# Nanobody substitutions against a pineapple inhibitor protein

An aspartate ends the target chain, and in the starting complex it lay between two arginines of the binder. The target was the inhibitor of trypsin and Hageman factor-like protein from *Ananas comosus*, and the binder was a 120-residue nanobody.

Target sequence: MSQCDKHDPSYHCPGKSYWPELVGAKPLDAKAVILSENPHVDNVVIAVYPAIAPPDFCCNRVYVWIDRPDGTVKFPPMID

Starting binder: QVQLQESGGGLVQPGGSLRLSCTASESILRLIMVGWYRQISGKERELVARIFIGLGMTDYSDSVKGRFTITRDNTKNTVYLQMNSLKRGDTAVYYCNARARRGGYISSIWGQGTQVTVSS

Predicted starting complex, target first:
């Protein structure tokens, strides 16, 4: 079930929401940190850049963009 | 609560250029990310370009790479989308979006949109 908001102004996501410190980390290490630091996150998507993120905003989801299949985190992960 | 105001849309011929502006009601240095999305008629909104404010990193969809450039002016609290080599397929309503942190949570804030029409 998606917990995603498209246009609800009351939709706010609790907990840690931004991990700039994970840029350059290994993707599985980043995923572990994200899951441990915000218990509301249950959907960490590891994807190779340049994939296009969906336009919705989901309190339970974090994209971990990597620069190539065996690469490292390219952009700061955030609730997205 | 931060508010976003888009401007700069309009009618342009193929191959032409436009610059969109997204002005925030407070300092953009407090924002995590500012992005431009577009909605082509009959389709869902899609990411066009975004800039992570603190890091200065940028991200572009493949369909606009090399043609569009996202920049910012911190003194005017404004993020720009320079759109060059416009194609008919770029016709859409363009929306500014920001991710803002407030009181221990993150929210997503949208502008009202500005129409870009590429027509010969």
């Amino acid at each position: 079930m998606s917990q995603c908001d498209k246009h609800d102004p009351s939709y706010h996501c609790p907990g840690k929401s931004y991990w700039p410190e994970l840029v350059g980390a290994k993707p599985l290490d980043a995923k572990a940190v994200i899951l441990s630091e915000n218990p509301h996150v249950d959907n960490v998507v590891i994807a190779v850049y340049p994939a296009i993120a969906p336009p919705d905003f989901c309190c339970n989801r974090v994209y971990v963009w990597i620069d190539r299949p065996d690469g490292t985190v390219k952009f700061p992960p955030m609730i997205d | 609560q931060v508010q976003l105001q888009e401007s700069g849309g309009g009618l342009v011929q193929p191959g032409g250029s436009l610059r969109l502006s997204c002005t925030a009601s407070e300092s953009i240095l407090r924002l995590i990310m500012v992005g431009w999305y577009r909605q082509i008629s009959g389709k869902e909104r899609e990411l066009v370009a975004r800039i992570f404010i603190g890091l200065g990193m940028t991200d572009y969809s493949d369909s606009v790479k090399g043609r569009f450039t996202i920049t910012r002016d911190n003194t005017k609290n404004t993020v720009y989308l320079q759109m060059n080599s416009l194609k008919r397929g770029d016709t859409a309503v363009y929306y500014c979006n920001a991710r803002a942190r407030r009181g221990g949570y993150i929210s997503s804030i949208w502008g009202q949109g500005t129409q870009v029409t590429v027509s010969s």

All structures and outcomes here were computed predictions of the interface, not measurements. Numbering runs sequentially along each chain rather than by an antibody scheme. Every substitution was in the binder, and each mutant was compared with the parent sequence, the best design up to that point.

## Tryptophan in place of Asp59

The binder received tryptophan in place of Asp59, and predicted binding was impaired. This CDR2 aspartate had hydrogen-bonded to target Tyr49 and rested against both that ring and target Phe75. The mutant could not be placed reliably, leaving the cause unclear, and Asp59 stayed.

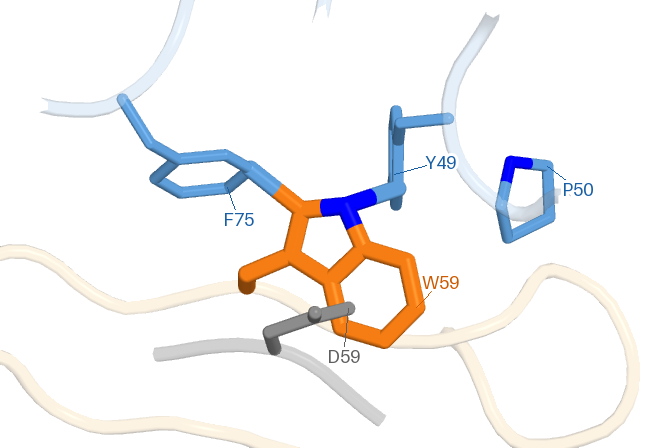
Tryptophan (orange) in place of Asp59 (gray), with target Tyr49, Pro50 and Phe75 (blue). The close-ups each come from a single predicted structure, whose polar contacts are dashed; the text goes by what most predictions agree on, which may be fewer bonds.

## Valine in place of Ile32, lysine in place of Asp59

Predicted affinity with valine in place of Ile32 and lysine in place of Asp59 was greatly reduced. Ile32 in CDR1 had leaned on target Tyr18, so the pair shortened one contact residue and reversed the charge of another. No dependable pose emerged, neither substitution could be blamed alone, and both were dropped.

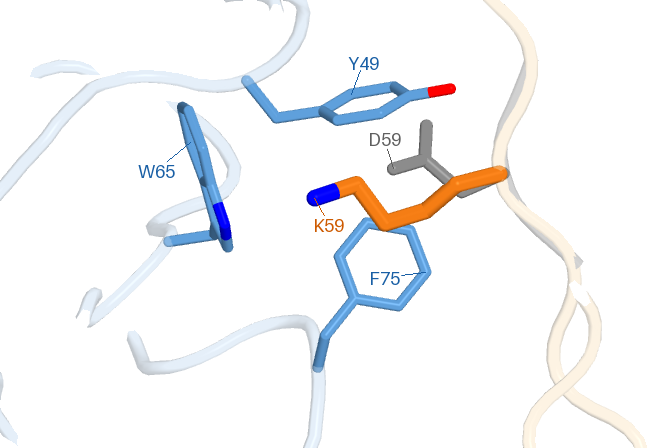
Lysine in place of Asp59, overlaid on the parent pose, with target Tyr49, Trp65 and Phe75.

## Tyrosine in place of Arg101

The mutant with tyrosine in place of Arg101 was predicted to bind far less tightly than the parent sequence. This CDR3 arginine had only grazed target Ser17 and Tyr18, and the mutant's placement was uncertain, so the contacts did not explain so large a loss. Arg101 was retained.

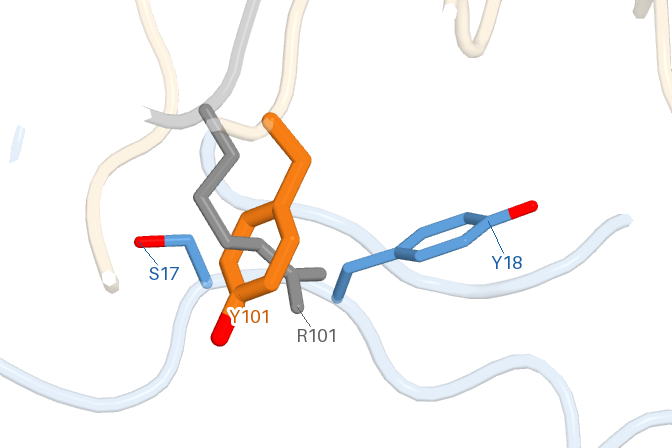
Tyrosine in place of Arg101, beside target Ser17 and Tyr18.

## Leucine in place of Ile106

Introduced into CDR3, leucine in place of Ile106 was a large improvement for predicted binding. It preserved the backbone-to-backbone hydrogen bond with target Cys13 and the packing against target Ser17, Phe57 and Ile79, though it no longer packed against the cysteine.

Elsewhere, binder Leu55 reached target Pro20, and binder Arg101 gained hydrogen bonds to target Ser17 and the Gly15 backbone. Moving the side-chain branch one carbon outward may have let the loop settle better. This mutant became the parent sequence.

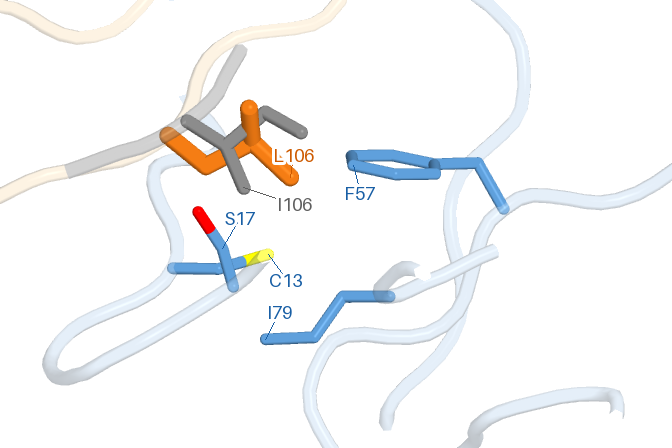
Leucine in place of Ile106, among target Cys13, Ser17, Phe57 and Ile79.

## Glutamate in place of Arg99

CDR3 was given glutamate in place of Arg99, and a severe impairment of modelled binding followed. The arginine had lain across target Phe57 and Met78, hydrogen-bonded to the target's Ile79 backbone and formed a salt bridge with its Asp80. The discarded mutant had no reliable pose, but repulsion between neighboring carboxylates was a plausible cause.

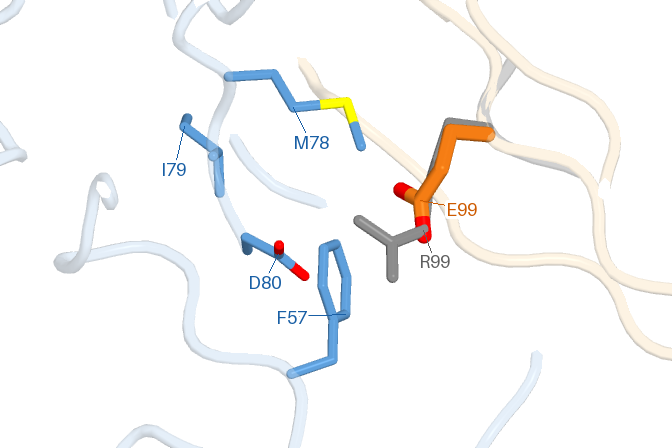
Glutamate in place of Arg99, overlaid on the parent pose, with target Phe57, Met78, Ile79 and Asp80.

## Glycine in place of Arg99

Computed affinity with glycine in place of Arg99 fell sharply, and the binding geometry was again uncertain. Glycine brings no negative charge, which suggested that simply losing the packing and the polar link to target Asp80 was costly. Added loop flexibility may also have contributed. Arg99 stayed.

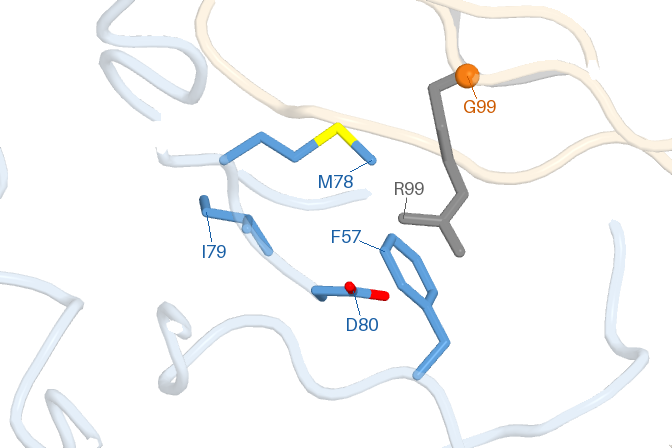
Glycine in place of Arg99, overlaid on the parent pose, with target Phe57, Met78, Ile79 and Asp80.

## Isoleucine in place of Tyr105

With isoleucine in place of Tyr105, the complex was predicted to be much weaker than that of the parent sequence. The CDR3 tyrosine had covered target His12, Cys13 and Pro14, whereas isoleucine missed the cysteine. Binder Arg101 lost both hydrogen bonds and binder Leu55 left target Pro20, although binder Arg50 gained a salt bridge to target Asp80. Branching near the backbone may have disturbed the loop, and the substitution was dropped.

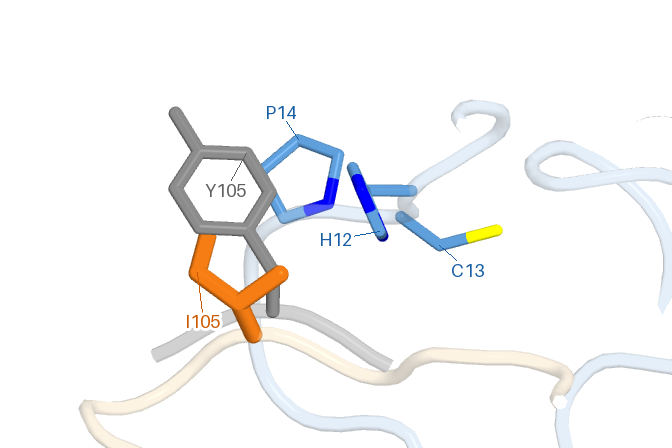
Isoleucine in place of Tyr105, with target His12, Cys13 and Pro14.

## Tryptophan in place of Asp59, alongside Leu106

In the binder now carrying Leu106, tryptophan in place of Asp59 was an improvement for predicted binding. It gave up the hydrogen bond to target Tyr49 but spread across target Tyr49, Ala53, Trp65 and Phe75, a largely aromatic patch that probably suited an indole better than a carboxylate. Binder Leu47 met target Ala53 and binder Arg50 paired with target Asp80, while binder Leu55 lost target Pro20.

The mutant became the parent sequence. The same substitution had been unfavorable alongside Ile106, so its predicted value depended on the rest of the binder.

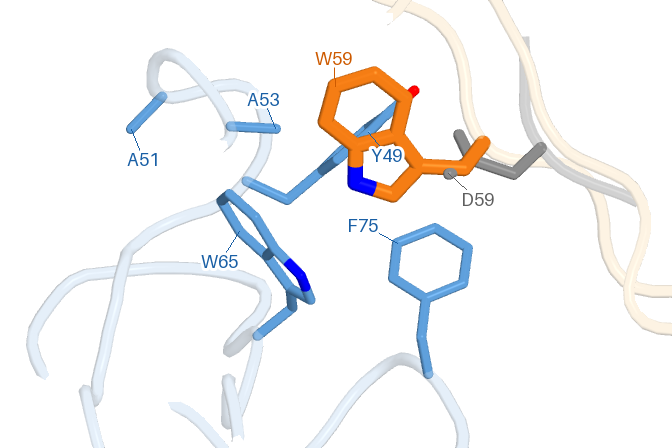
Tryptophan in place of Asp59, with target Tyr49, Ala53, Trp65 and Phe75.

## Alanine in place of Met33, glutamate in place of Gly54

The binder took alanine in place of Met33 and glutamate in place of Gly54, and modelled binding was enhanced. Alanine in CDR1 still touched target Met78, while glutamate in CDR2 hydrogen-bonded to target Tyr18, where glycine had made no lasting contact.

Binder Arg50 and Met57 gained packing against target Met78 and Val23, respectively. Binder Leu55 left target Pro76, and binder Arg99 lost its bond to the target's Ile79 backbone. Either the freed space or the new hydrogen bond could have helped, and both substitutions were carried forward.

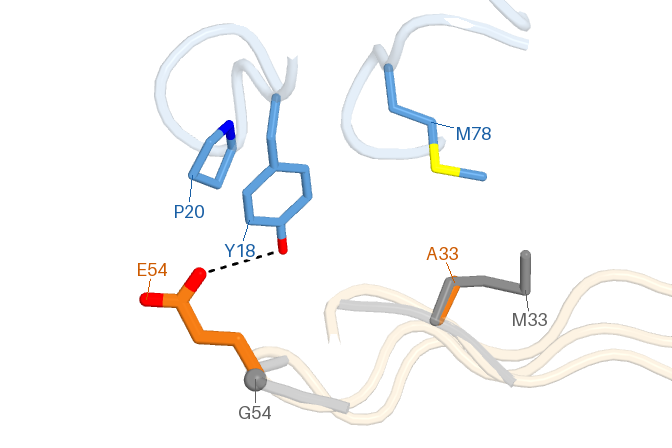
Alanine in place of Met33 and glutamate in place of Gly54, with target Tyr18, Pro20 and Met78.

## Aspartate in place of Trp59, valine in place of Tyr105

Expected affinity with aspartate in place of Trp59 and valine in place of Tyr105 was much reduced. Aspartate recovered the hydrogen bond to target Tyr49 but lost target Ala53 and Trp65, while valine kept the tyrosine's packing partners. Binder Leu47, Glu54 and Met57 each lost a contact, though binder Arg99 regained its bond to target Ile79. This mutant could not separate the two effects, and neither substitution was kept.

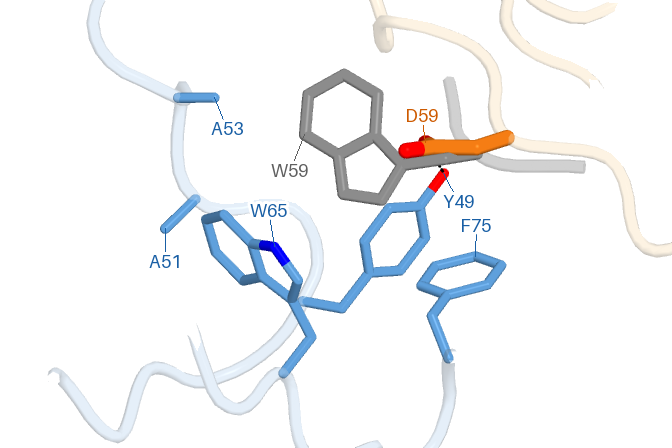
Aspartate in place of Trp59, with target Tyr49, Ala53, Trp65 and Phe75.

## Proline in place of Thr58, glycine in place of Arg99

The mutant with proline in place of Thr58 and glycine in place of Arg99 was predicted to bind far more weakly than the parent sequence. It had no trustworthy pose and was set aside. Thr58 in CDR2 had only brushed target Phe75. Gly99 alone had been very damaging earlier and might account for the loss, leaving proline's effect unknown.

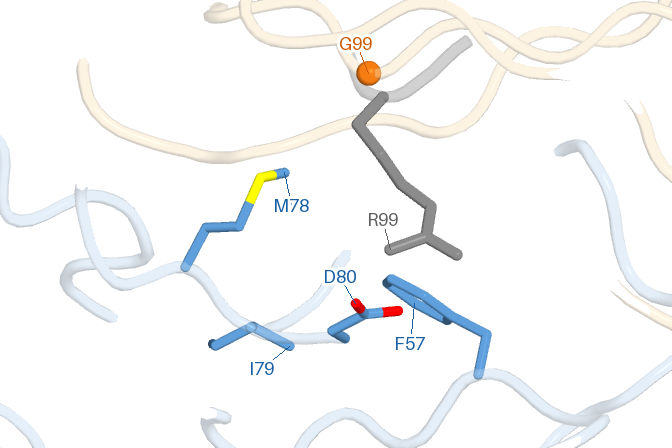
Glycine in place of Arg99, with target Phe57, Met78, Ile79 and Asp80.

## Isoleucine in place of Ala33

Introduced into CDR1, isoleucine in place of Ala33 was a major setback for computed binding. It still touched target Met78, as binder Ile32 now did too, but binder Arg50 and Phe52 lost that methionine and binder Glu54 lost its bond to target Tyr18. A branched side chain may have crowded a space that accepted small alanine or flexible methionine. Ala33 stayed.

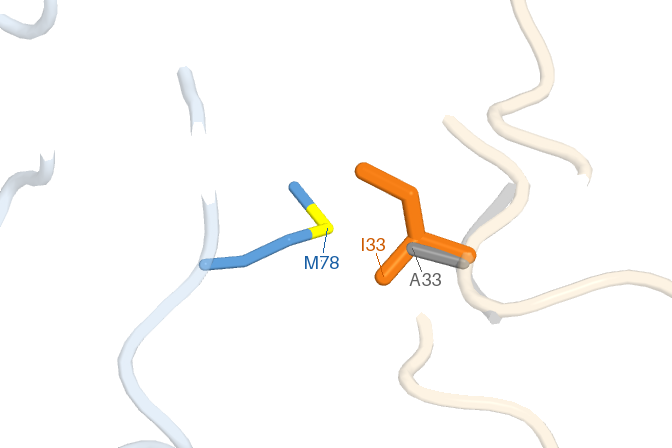
Isoleucine in place of Ala33, next to target Met78.

## Tryptophan in place of Phe52

CDR2 received tryptophan in place of Phe52, and predicted binding was heavily impaired. Phenylalanine had nestled against target Phe75, Pro76 and Met78. The larger ring may not have fitted this nonpolar surface, though there was no reliable pose to confirm that. Phe52 was retained.

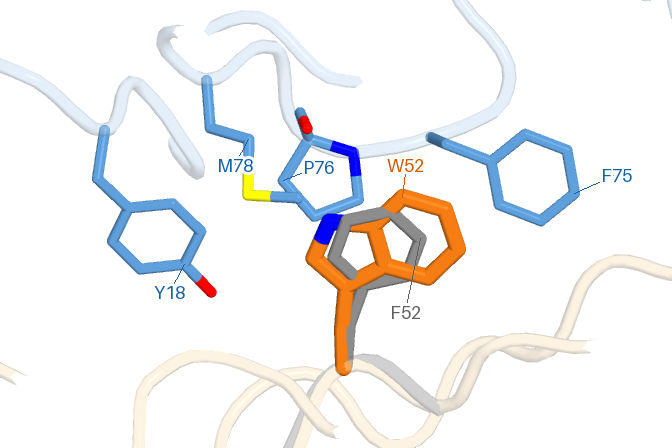
Tryptophan in place of Phe52, overlaid on the parent pose, with target Tyr18, Phe75, Pro76 and Met78.

## Glycine in place of Tyr105, arginine in place of Ser107

Predicted affinity with glycine in place of Tyr105 and arginine in place of Ser107 was essentially unchanged. Glycine only skimmed target His12 and Cys13. Arginine traded serine's hydrogen bond to target His12 for packing against it and a bond to the target's Pro9 backbone, while binder Arg45 lost target His7. The new CDR3 contacts may have offset the missing ring, but neither substitution was tested alone. The parent sequence stood.

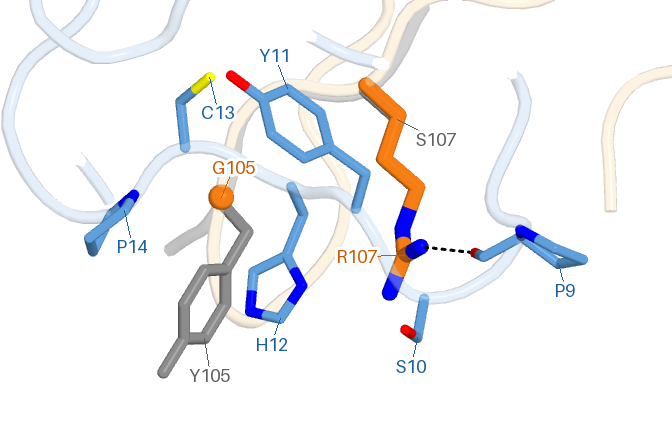
Glycine in place of Tyr105 and arginine in place of Ser107, along target Pro9 through Pro14.

## Tyrosine in place of Trp59, phenylalanine in place of Leu106

With tyrosine in place of Trp59 and phenylalanine in place of Leu106, the modelled complex held less tightly than that of the parent sequence. Tyrosine lost target Ala53 but hydrogen-bonded to the target's Ala51 backbone. Phenylalanine kept leucine's contacts and added target Met78. These contacts did not readily explain the decline or assign it to either substitution, and both were dropped.

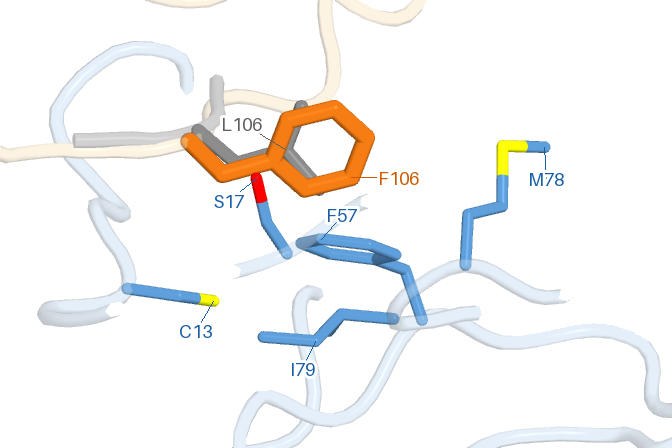
Phenylalanine in place of Leu106, among target Cys13, Ser17, Phe57, Met78 and Ile79.

## Histidine in place of Arg99

In this binder, histidine in place of Arg99 was roughly neutral for predicted binding. It still lay against target Phe57 and Met78, exchanged the salt bridge to target Asp80 for a hydrogen bond, and bonded to the target's Ile79 backbone. Binder Arg45 lost target His7. Set beside glutamate and glycine, this suggested that packing plus a hydrogen-bond donor mattered more than a full positive charge. Arg99 remained.

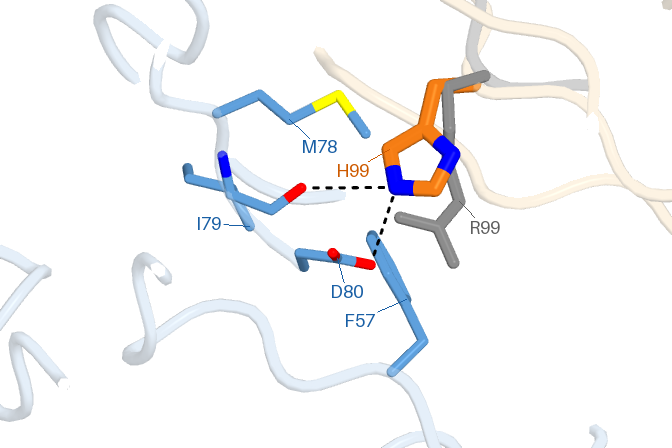
Histidine in place of Arg99, with target Phe57, Met78, Ile79 and Asp80.

## Aspartate in place of Trp59

The binder was changed only by aspartate in place of Trp59, and a large predicted impairment followed. The hydrogen bond to target Tyr49 returned, but packing against target Ala53 and Trp65 disappeared. Binder Leu47 and Met57 also lost target Ala53 and Val23, respectively. One polar bond apparently could not replace the indole's broad coverage, and this substitution could have sufficed for the earlier loss alongside Val105. Trp59 stayed.

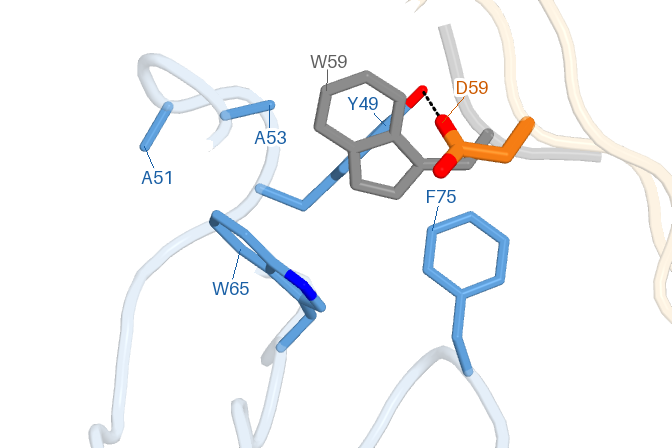
Aspartate in place of Trp59, near target Tyr49, Ala53, Trp65 and Phe75.

## The best design and what the target wants

The best design carried Ala33, Glu54, Trp59 and Leu106. Its interface was modelled with confidence, and its predicted binding was far better than that of the starting binder.

Final binder: QVQLQESGGGLVQPGGSLRLSCTASESILRLIAVGWYRQISGKERELVARIFIELGMTWYSDSVKGRFTITRDNTKNTVYLQMNSLKRGDTAVYYCNARARRGGYLSSIWGQGTQVTVSS

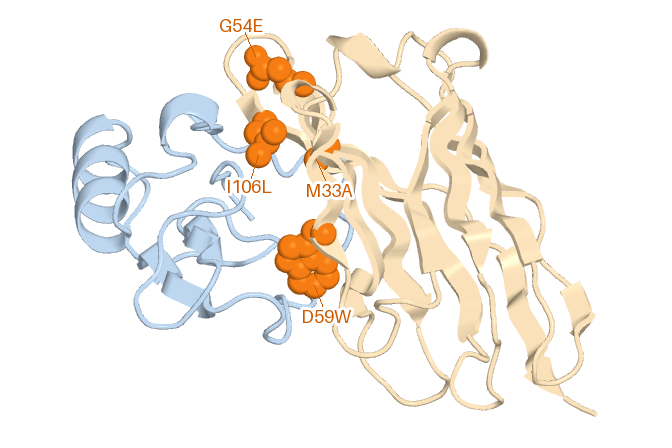
The whole final complex, with the target pale blue, the binder pale orange and side chains that differ from the start as orange spheres.

In CDR3, the predictions favored leucine at 106 against target Phe57 and Ile79, with its backbone bonded to target Cys13. Position 99 needed a side chain that could both pack and donate a hydrogen bond to target Asp80, either arginine or histidine. Arg101 was best kept, as was Tyr105, although glycine there was tolerated together with Arg107.

In CDR2, they favored phenylalanine at 52 against target Phe75, Pro76 and Met78 and, once Leu106 was present, tryptophan at 59 across target Tyr49, Trp65 and Phe75. Small Ala33 beside target Met78 and polar Glu54 facing target Tyr18 were favored as a pair.

The predictions argued against glutamate or glycine at 99, isoleucine at 33 or 105, tryptophan at 52, tyrosine at 101 and a return to aspartate at 59.